# Mutations at the interface of a minibinder against UPF0102 protein A2V92_01755

Target, UPF0102 protein A2V92_01755 from Candidatus Muproteobacteria: MPADDPVNLSHGRQAEDLARRHLGRNGLKFLQSNYRCPFGEIDLVMLDGDTIVFVEVRYRARADFGAPAETVDARKQGRLRATAAHFLQRERWASKKPCRFDIVAVTGAGTDSLRWLQNAF

Starting minibinder, 66 residues: EEIKLDHYFFPINGENIIKKSGEPLSEIIKEFKKEIKKLKKKKSKKSKKFLKQIQSELDVFEEYLQ

The two are predicted to dock like this:
Amino acid sequence: MPADDPVNLSHGRQAEDLARRHLGRNGLKFLQSNYRCPFGEIDLVMLDGDTIVFVEVRYRARADFGAPAETVDARKQGRLRATAAHFLQRERWASKKPCRFDIVAVTGAGTDSLRWLQNAF
Amino acid sequence: EEIKLDHYFFPINGENIIKKSGEPLSEIIKEFKKEIKKLKKKKSKKSKKFLKQIQSELDVFEEYLQ
Repeated sequence: MPADDPVNLSHGRQAEDLARRHLGRNGLKFLQSNYRCPFGEIDLVMLDGDTIVFVEVRYRARADFGAPAETVDARKQGRLRATAAHFLQRERWASKKPCRFDIVAVTGAGTDSLRWLQNAF
Repeated sequence: EEIKLDHYFFPINGENIIKKSGEPLSEIIKEFKKEIKKLKKKKSKKSKKFLKQIQSELDVFEEYLQ
């Protein structure tokens, strides 16, 4: 069995922190992290003016392997939409606000290579 | 007991959200299946895209109810 590597487990948390700070520097207000419900989870929930922004944070160590980091497959999109719907039901203040889904892709461990794709799906 | 949603993402006529008063999930699933039937009849590139989106969300809702 492969052993867990604490540094590898923390890369996801580090990518979320980088994404949150980047979005904050661009004027988005942080609402919460790691929203969970029976349908799935959302990495970050932010506010851009009056718009609720549901953020999927993607991390990969290298830019040239696999699907582009800014790509989220249909199954994951479905989970994100269902989870966002649950959030909107639970949060009365949010029920009539516009919303969107963004992707923040973080590449590499030693360089802050960050791509922010607004309204990705 | 059953989850009720005021909003769900439903890409019809360019709208991604259909607002409904607290529908139980079983009724939302019926609406998704009804729209899937309509989209399959249209057989356009747009309808194929919307079909994929609706199906992906429906799968999540049905998985939860199992």

The site on the target comprises a helical face running from A74 to Q89, a loop bearing P38 and F39, and a loop and strand spanning S95 to F101. The starting binder lays its first strand beside target A85, L88 and Q89, and its second helix against target A74 to A82 and the F39 loop.

No experiment stands behind these structures or binding outcomes; both are computed predictions. Each mutant is made from, and compared with, the baseline, meaning the best design up to that point. Residues below belong to the binder unless assigned to the target.

## L5I

Against the baseline, L5I is predicted to bind worse. L5, on the first strand, rests against target A85, and with isoleucine the binder has no reliable placement. Both side chains are hydrophobic and equal in size, so shape probably matters here: isoleucine branches closer to the backbone. Leucine stays.

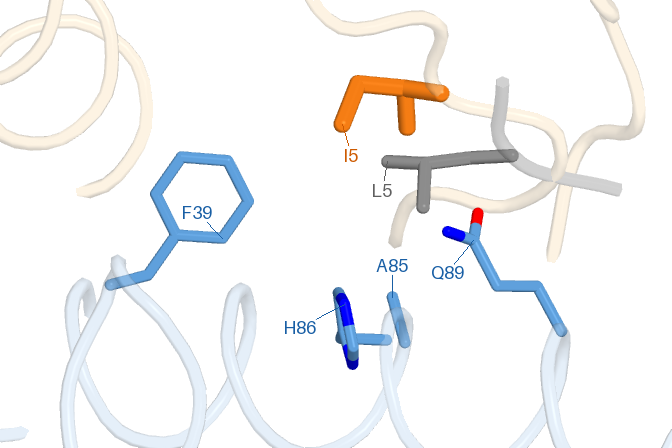
L5I, with the old side chain in gray, the new one in orange, and target F39, A85, H86 and Q89 in blue. Throughout, dashed lines are the polar contacts of just the one model drawn; a bond that most other predictions lack is treated as absent in the text.

## Y64L

With Y64L, affinity for the target is expected to decrease. Y64, near the end of the second helix, covers target P38 and F39; the mutant yields no dependable complex. An aromatic ring pairs well with both proline and phenylalanine, and leucine may lack the broad face this loop needs. The mutation is dropped.

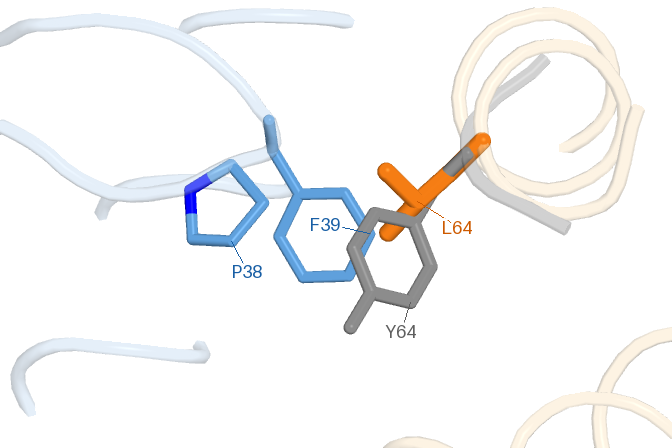
Y64L beside target P38 and F39.

## F61A

What F61A does is greatly reduce predicted binding. F61 projects from the second helix onto target F39 and A82. Alanine removes the whole ring, plausibly leaving a gap in this hydrophobic patch, and the binder's position becomes uncertain. F61 is retained.

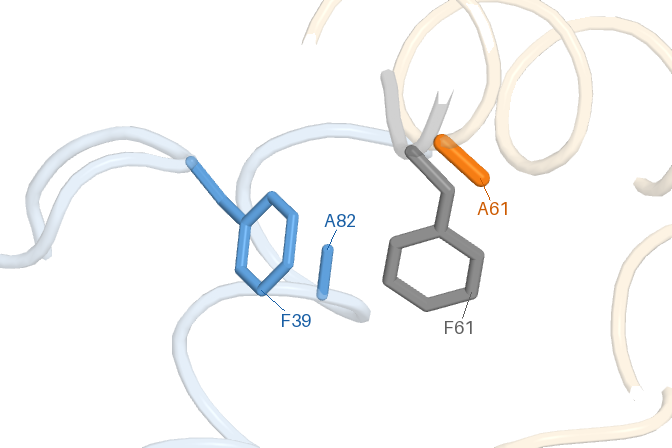
F61A beside target F39 and A82.

## E57P+E63H+Y64T

Relative to the baseline, E57P+E63H+Y64T is computed to be far worse. In the baseline, E57 lies against target R81, E63 forms a salt bridge with target R79, and Y64 covers the target's F39 loop. The mutant cannot be placed with confidence. Proline may disrupt the second helix, histidine lacks the negative charge, and threonine lacks the ring, but these effects cannot be separated. None is carried forward.

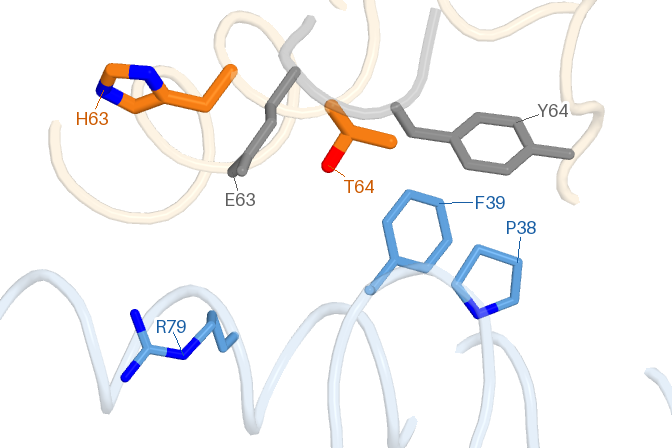
Y64T and E63H with target P38, F39 and R79.

## I3Q+F61L+Y64L

With I3Q+F61L+Y64L, affinity is expected to fall sharply. I3, in the loop before the first strand, joins F61 and Y64 around target F39, and no trustworthy complex emerges once all three change. Making one polar and shrinking the others probably erodes this hydrophobic enclosure. The loss is larger than for Y64L alone, suggesting that I3Q, F61L or both add to it. The baseline stands.

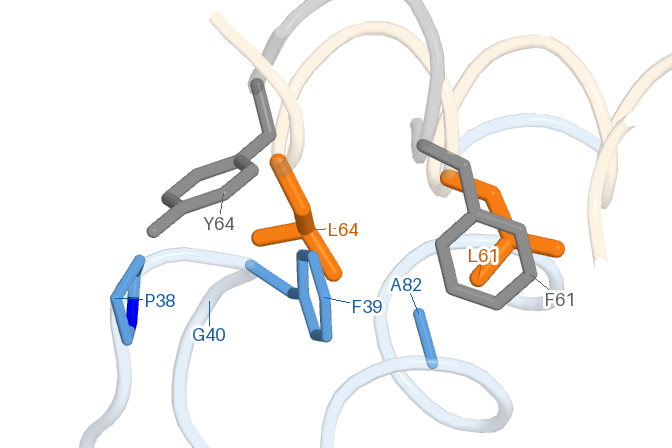
Y64L and F61L, with the mutant superposed on the earlier pose, near target P38, F39, G40 and A82.

## K4S+E57L+V60W

The effect of K4S+E57L+V60W is a large drop in modelled binding. Beforehand, the K4 backbone hydrogen-bonds to target Q89, E57 meets target R81, and V60 nestles among target F39, G78, R79 and A82. Afterwards the binding mode is unresolved. Tryptophan may be too bulky for valine's close-fitting spot, although V60W is not tested alone. The mutant is set aside.

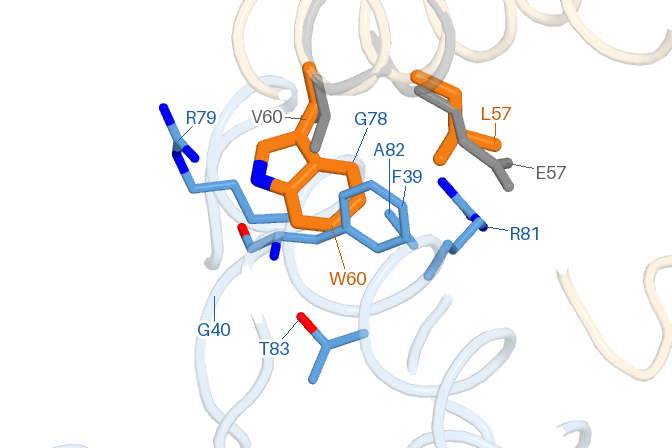
V60W and E57L, with the mutant superposed on the earlier pose, near target F39, G78, R79, R81 and A82.

## L5H

Compared with the baseline, L5H is predicted to be worse. The binder adopts a different pose, in which histidine makes no lasting contact to replace that of leucine with target A85. Together with L5I, this suggests that the position favors both the shape and the nonpolar character of leucine, which is kept.

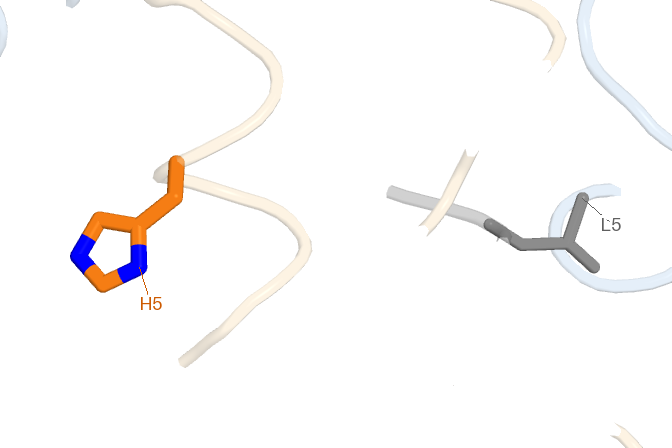
L5H, with the old binder superposed on the new pose and no target residue near enough to draw.

## K4S

With K4S, affinity is expected to stay about the same. K4, on the first strand, hydrogen-bonds to target Q89 through its backbone, whereas serine only grazes that residue. The lysine side chain therefore seems dispensable, which points to E57L, V60W or both as the trouble in K4S+E57L+V60W. K4S is not adopted.

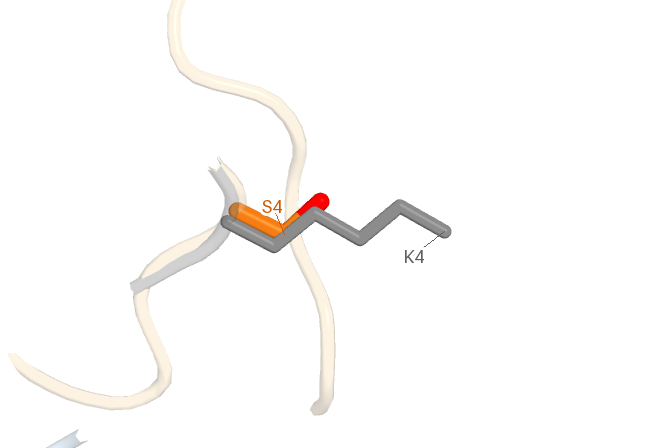
K4S, with no target residue near enough to draw.

## S56A

What S56A does is boost predicted binding. S56, on the second helix, sits against target A74. Alanine only brushes target A74, R75 and G78, and V60 loses its contact with target G78, so the contacts do not explain the gain. Alanine's stronger preference for helices may contribute. S56A enters the baseline.

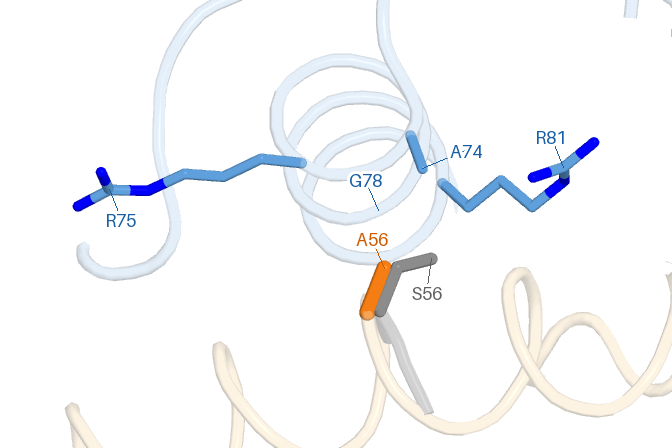
S56A with target A74, R75, G78 and R81.

## D6N+S21E+E57M

Against this baseline, D6N+S21E+E57M is predicted to bind better. E57 by now only skims target G78, R81 and A82, while methionine settles against target R81, perhaps along the hydrocarbon portion of the arginine. On the first strand, N6 gives up the backbone hydrogen bond from D6 to target Q89 for glancing contact with target Q89 and S95. On the second strand, E21 just reaches target K96, where S21 had no stable partner.

The pose also shifts. L5 gains target H86, Y8 gains target L88, and N16 hydrogen-bonds to the backbone of target K97, while H7 releases target S95 and F9 loses its packing against target R81. This mutant alone cannot apportion the credit, and all three mutations are carried forward.

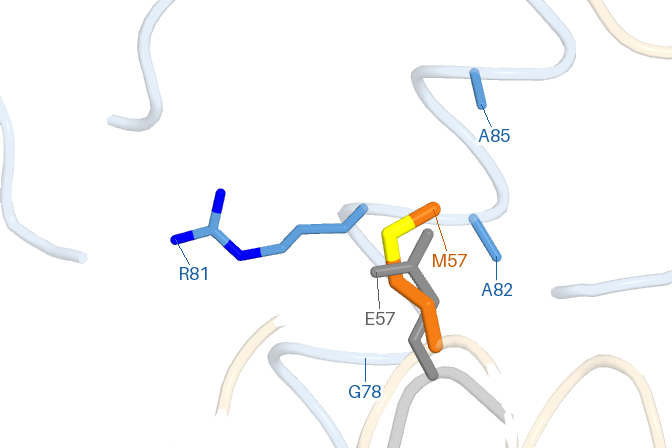
E57M with target G78, R81, A82 and A85.

## Y8S+Q53T+Y64D

With Y8S+Q53T+Y64D, affinity is expected to decrease greatly. In the baseline, Y8 on the first strand contacts target A85 and L88, Q53 on the second helix contacts target R81, and Y64 covers target P38 and F39. The mutant has no well-defined bound position. Exchanging aromatic rings for small polar groups probably strips away packing surface; position 64 is already known to be sensitive, but its share is unclear. The baseline is unchanged.

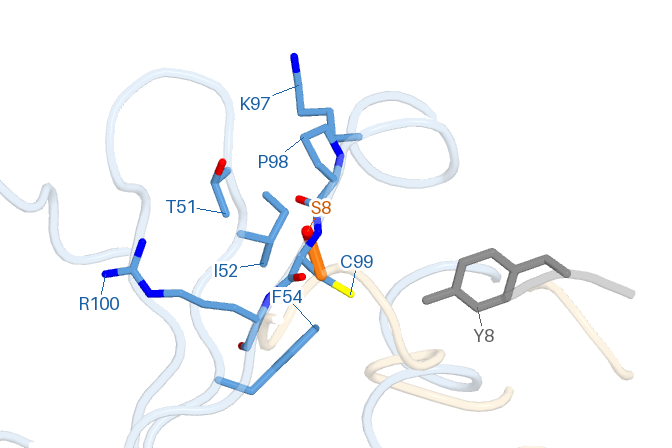
Y8S, with the mutant superposed on the earlier pose, near target residues including K97, P98, C99 and R100.

## H7V

The effect of H7V is to strengthen modelled binding. H7, on the first strand, no longer has a persistent target contact, and valine makes only a faint one with target A85. The main changes are next door: N6 hydrogen-bonds to the backbone of target A85 and L88, and K4 leans on target Q89. Meanwhile N16, I18 and V60 lose contacts with target K97, K96 and A82, respectively. Valine favors strand conformations and may help align its neighbors. H7V joins the baseline.

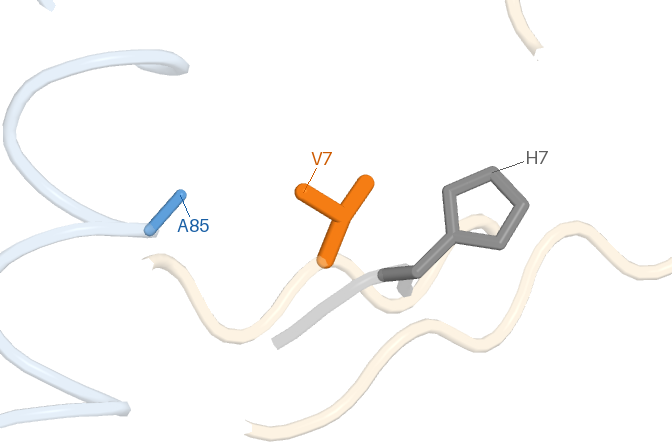
H7V near target A85, with the old binder superposed on the new pose.

## A56E+V60Q+E63D

Relative to the baseline, A56E+V60Q+E63D is computed to be far worse. Along the second helix, A56 lightly meets target A74 and G78, V60 fits against target F39, G78 and R79, and E63 forms salt bridges with target R75 and R79. No reliable arrangement is found for the mutant. Larger polar side chains at 56 and 60 may crowd the target helix, and aspartate may be too short to reach the arginines; no single cause is isolated. All three are discarded.

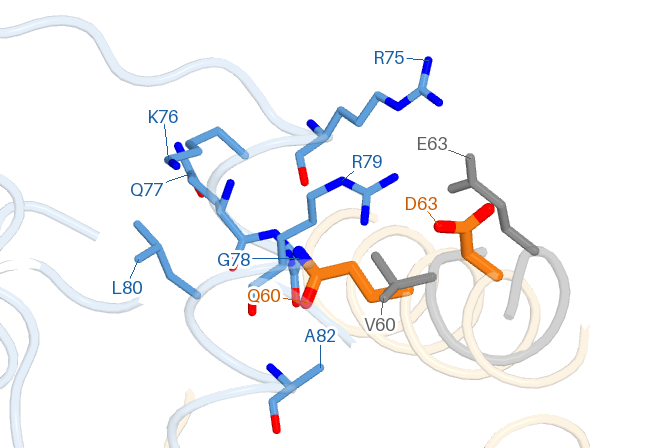
V60Q and E63D, with the mutant superposed on the earlier pose, near target R75, G78, R79 and A82.

## Y8Q

With Y8Q, predicted affinity stays roughly level. Y8 lies against target L88 and S95 and hydrogen-bonds to the backbone of the latter. Glutamine bonds instead to the backbone of target K97, while E21 gains a salt bridge with target K96 and the G22 backbone bonds to target Q89. These polar contacts may offset the loss of the ring. The baseline keeps tyrosine.

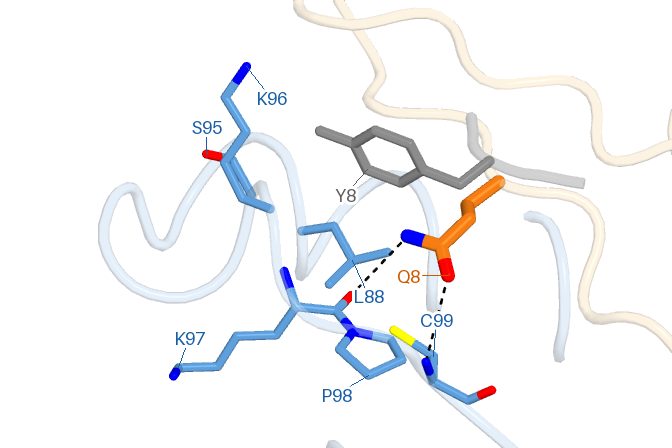
Y8Q with target L88 and the stretch from S95 to C99.

## E21N

What E21N does is reduce predicted binding. E21 sits at the fringe of target S95 and K96, whereas asparagine finds no consistent partner. V60 regains target A82, but K4 loses target Q89 and N6 loses its backbone bond to target A85. The negative charge near target K96 may help position the binder despite little direct contact. Glutamate stays.

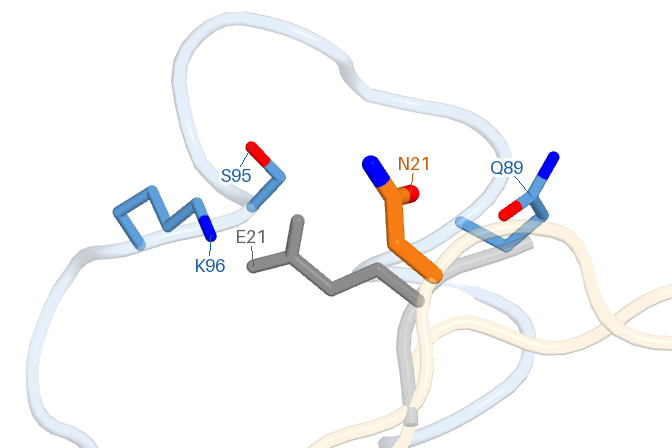
E21N with target Q89, S95 and K96.

## F9L

Compared with the baseline, F9L is predicted to be about equivalent. Although F9 is well packed in the starting complex, this first-strand residue now only brushes target R81, and leucine does likewise. The ring appears to add little in the current pose. F9L is not carried forward.

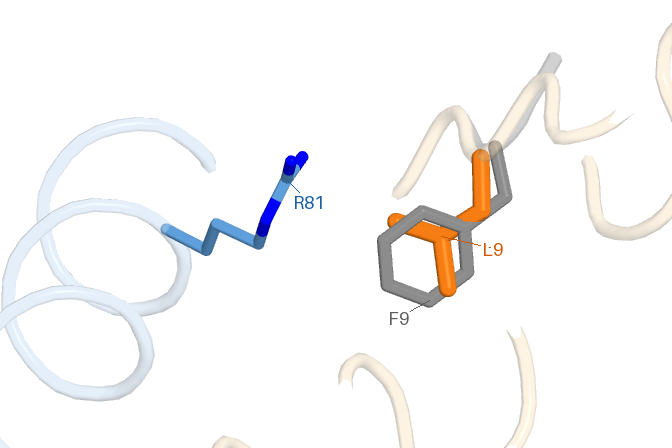
F9L beside target R81.

## M57E

With the reversion M57E, affinity is expected to decrease. Either side chain lies against target R81, but glutamate shifts the pose. V7 gains target L88 and S95 and F9 gains target R81, while K4 loses target Q89 and L5 loses target F39 and H86. This single change supports a contribution from methionine itself: nonpolar packing may suit this arginine better than an opposite charge that forms no salt bridge. M57 is retained.

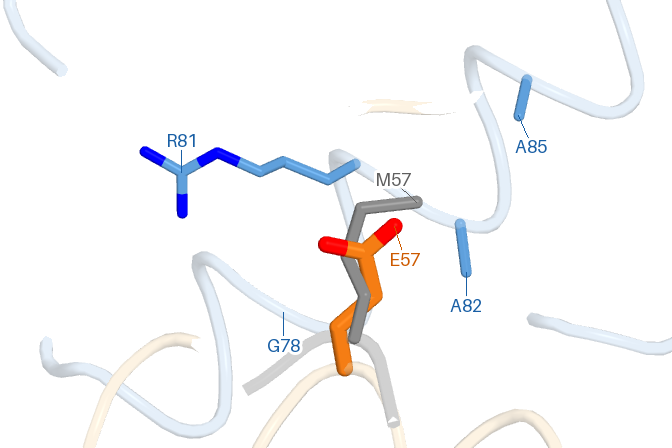
M57E with target G78, R81, A82 and A85.

## K4Y+F10P+N13D

What K4Y+F10P+N13D does is boost predicted binding. Y4 rests on target Q89, as lysine did. In the loop after the first strand, P10 gives up the marginal contact of F10 with target C99, and neither N13 nor D13 engages the target steadily. The unchanged P11, however, now forms a backbone-to-backbone hydrogen bond with target C99 and tucks against target C99 and F101. Proline at 10 may shape the loop for this fit, but the mutations are not tested separately. All three are kept.

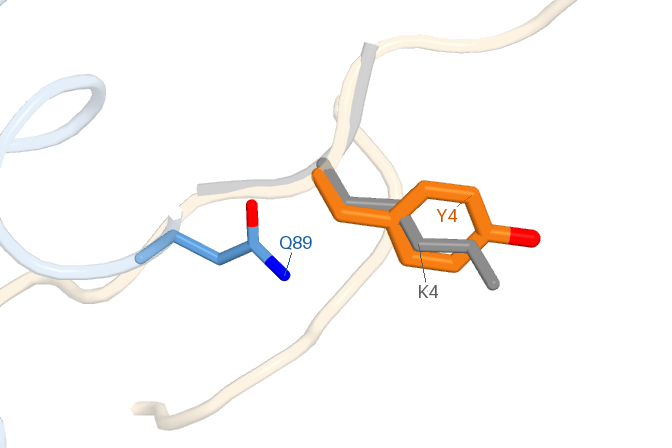
K4Y beside target Q89.

## The final design

The best design carries K4Y+D6N+H7V+F10P+N13D+S21E+S56A+E57M. It is predicted to bind far better than the starting design, with a confidently modelled interface.

Final sequence: EEIYLNVYFPPIDGENIIKKEGEPLSEIIKEFKKEIKKLKKKKSKKSKKFLKQIQAMLDVFEEYLQ

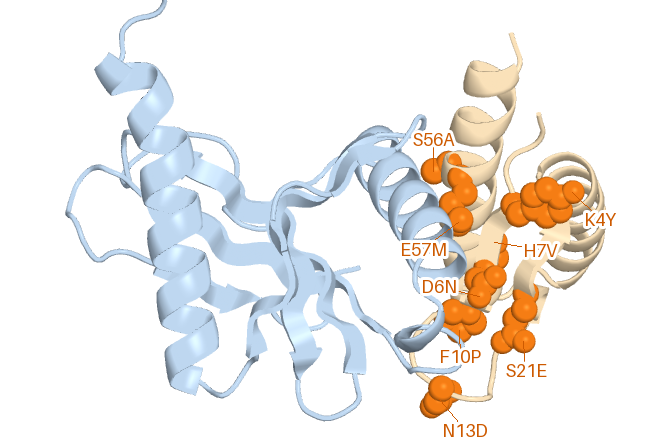
The whole final complex, with the target in pale blue, the binder in pale orange, and side chains that differ from the start as orange spheres.

## What this target wants from a binder

The predictions favor a hydrophobic enclosure around target F39, built from I3, L5, L25, V60, F61 and Y64, with leucine at 5 and aromatic rings at 61 and 64. Along the target helix they favor alanine at 56 and methionine at 57. A compact valine at 60 and a glutamate at 63 that reaches target R75 and R79 also appear useful, although these are only changed in combinations.

On the strand side, the predictions favor valine at 7, beside an N6 that hydrogen-bonds to the backbone of target A85 and L88, along with an acidic residue at 21 near target K96 and a loop that presents P11 to target C99 and F101. Positions 4, 8 and 9 are more permissive, accepting serine, glutamine and leucine, respectively, in the backgrounds tested.

The predictions argue against removing the rings around target F39, placing isoleucine or histidine at 5, neutralizing 21 or restoring glutamate at 57. Less directly, they disfavor bulky or polar side chains at 60 and proline within the second helix.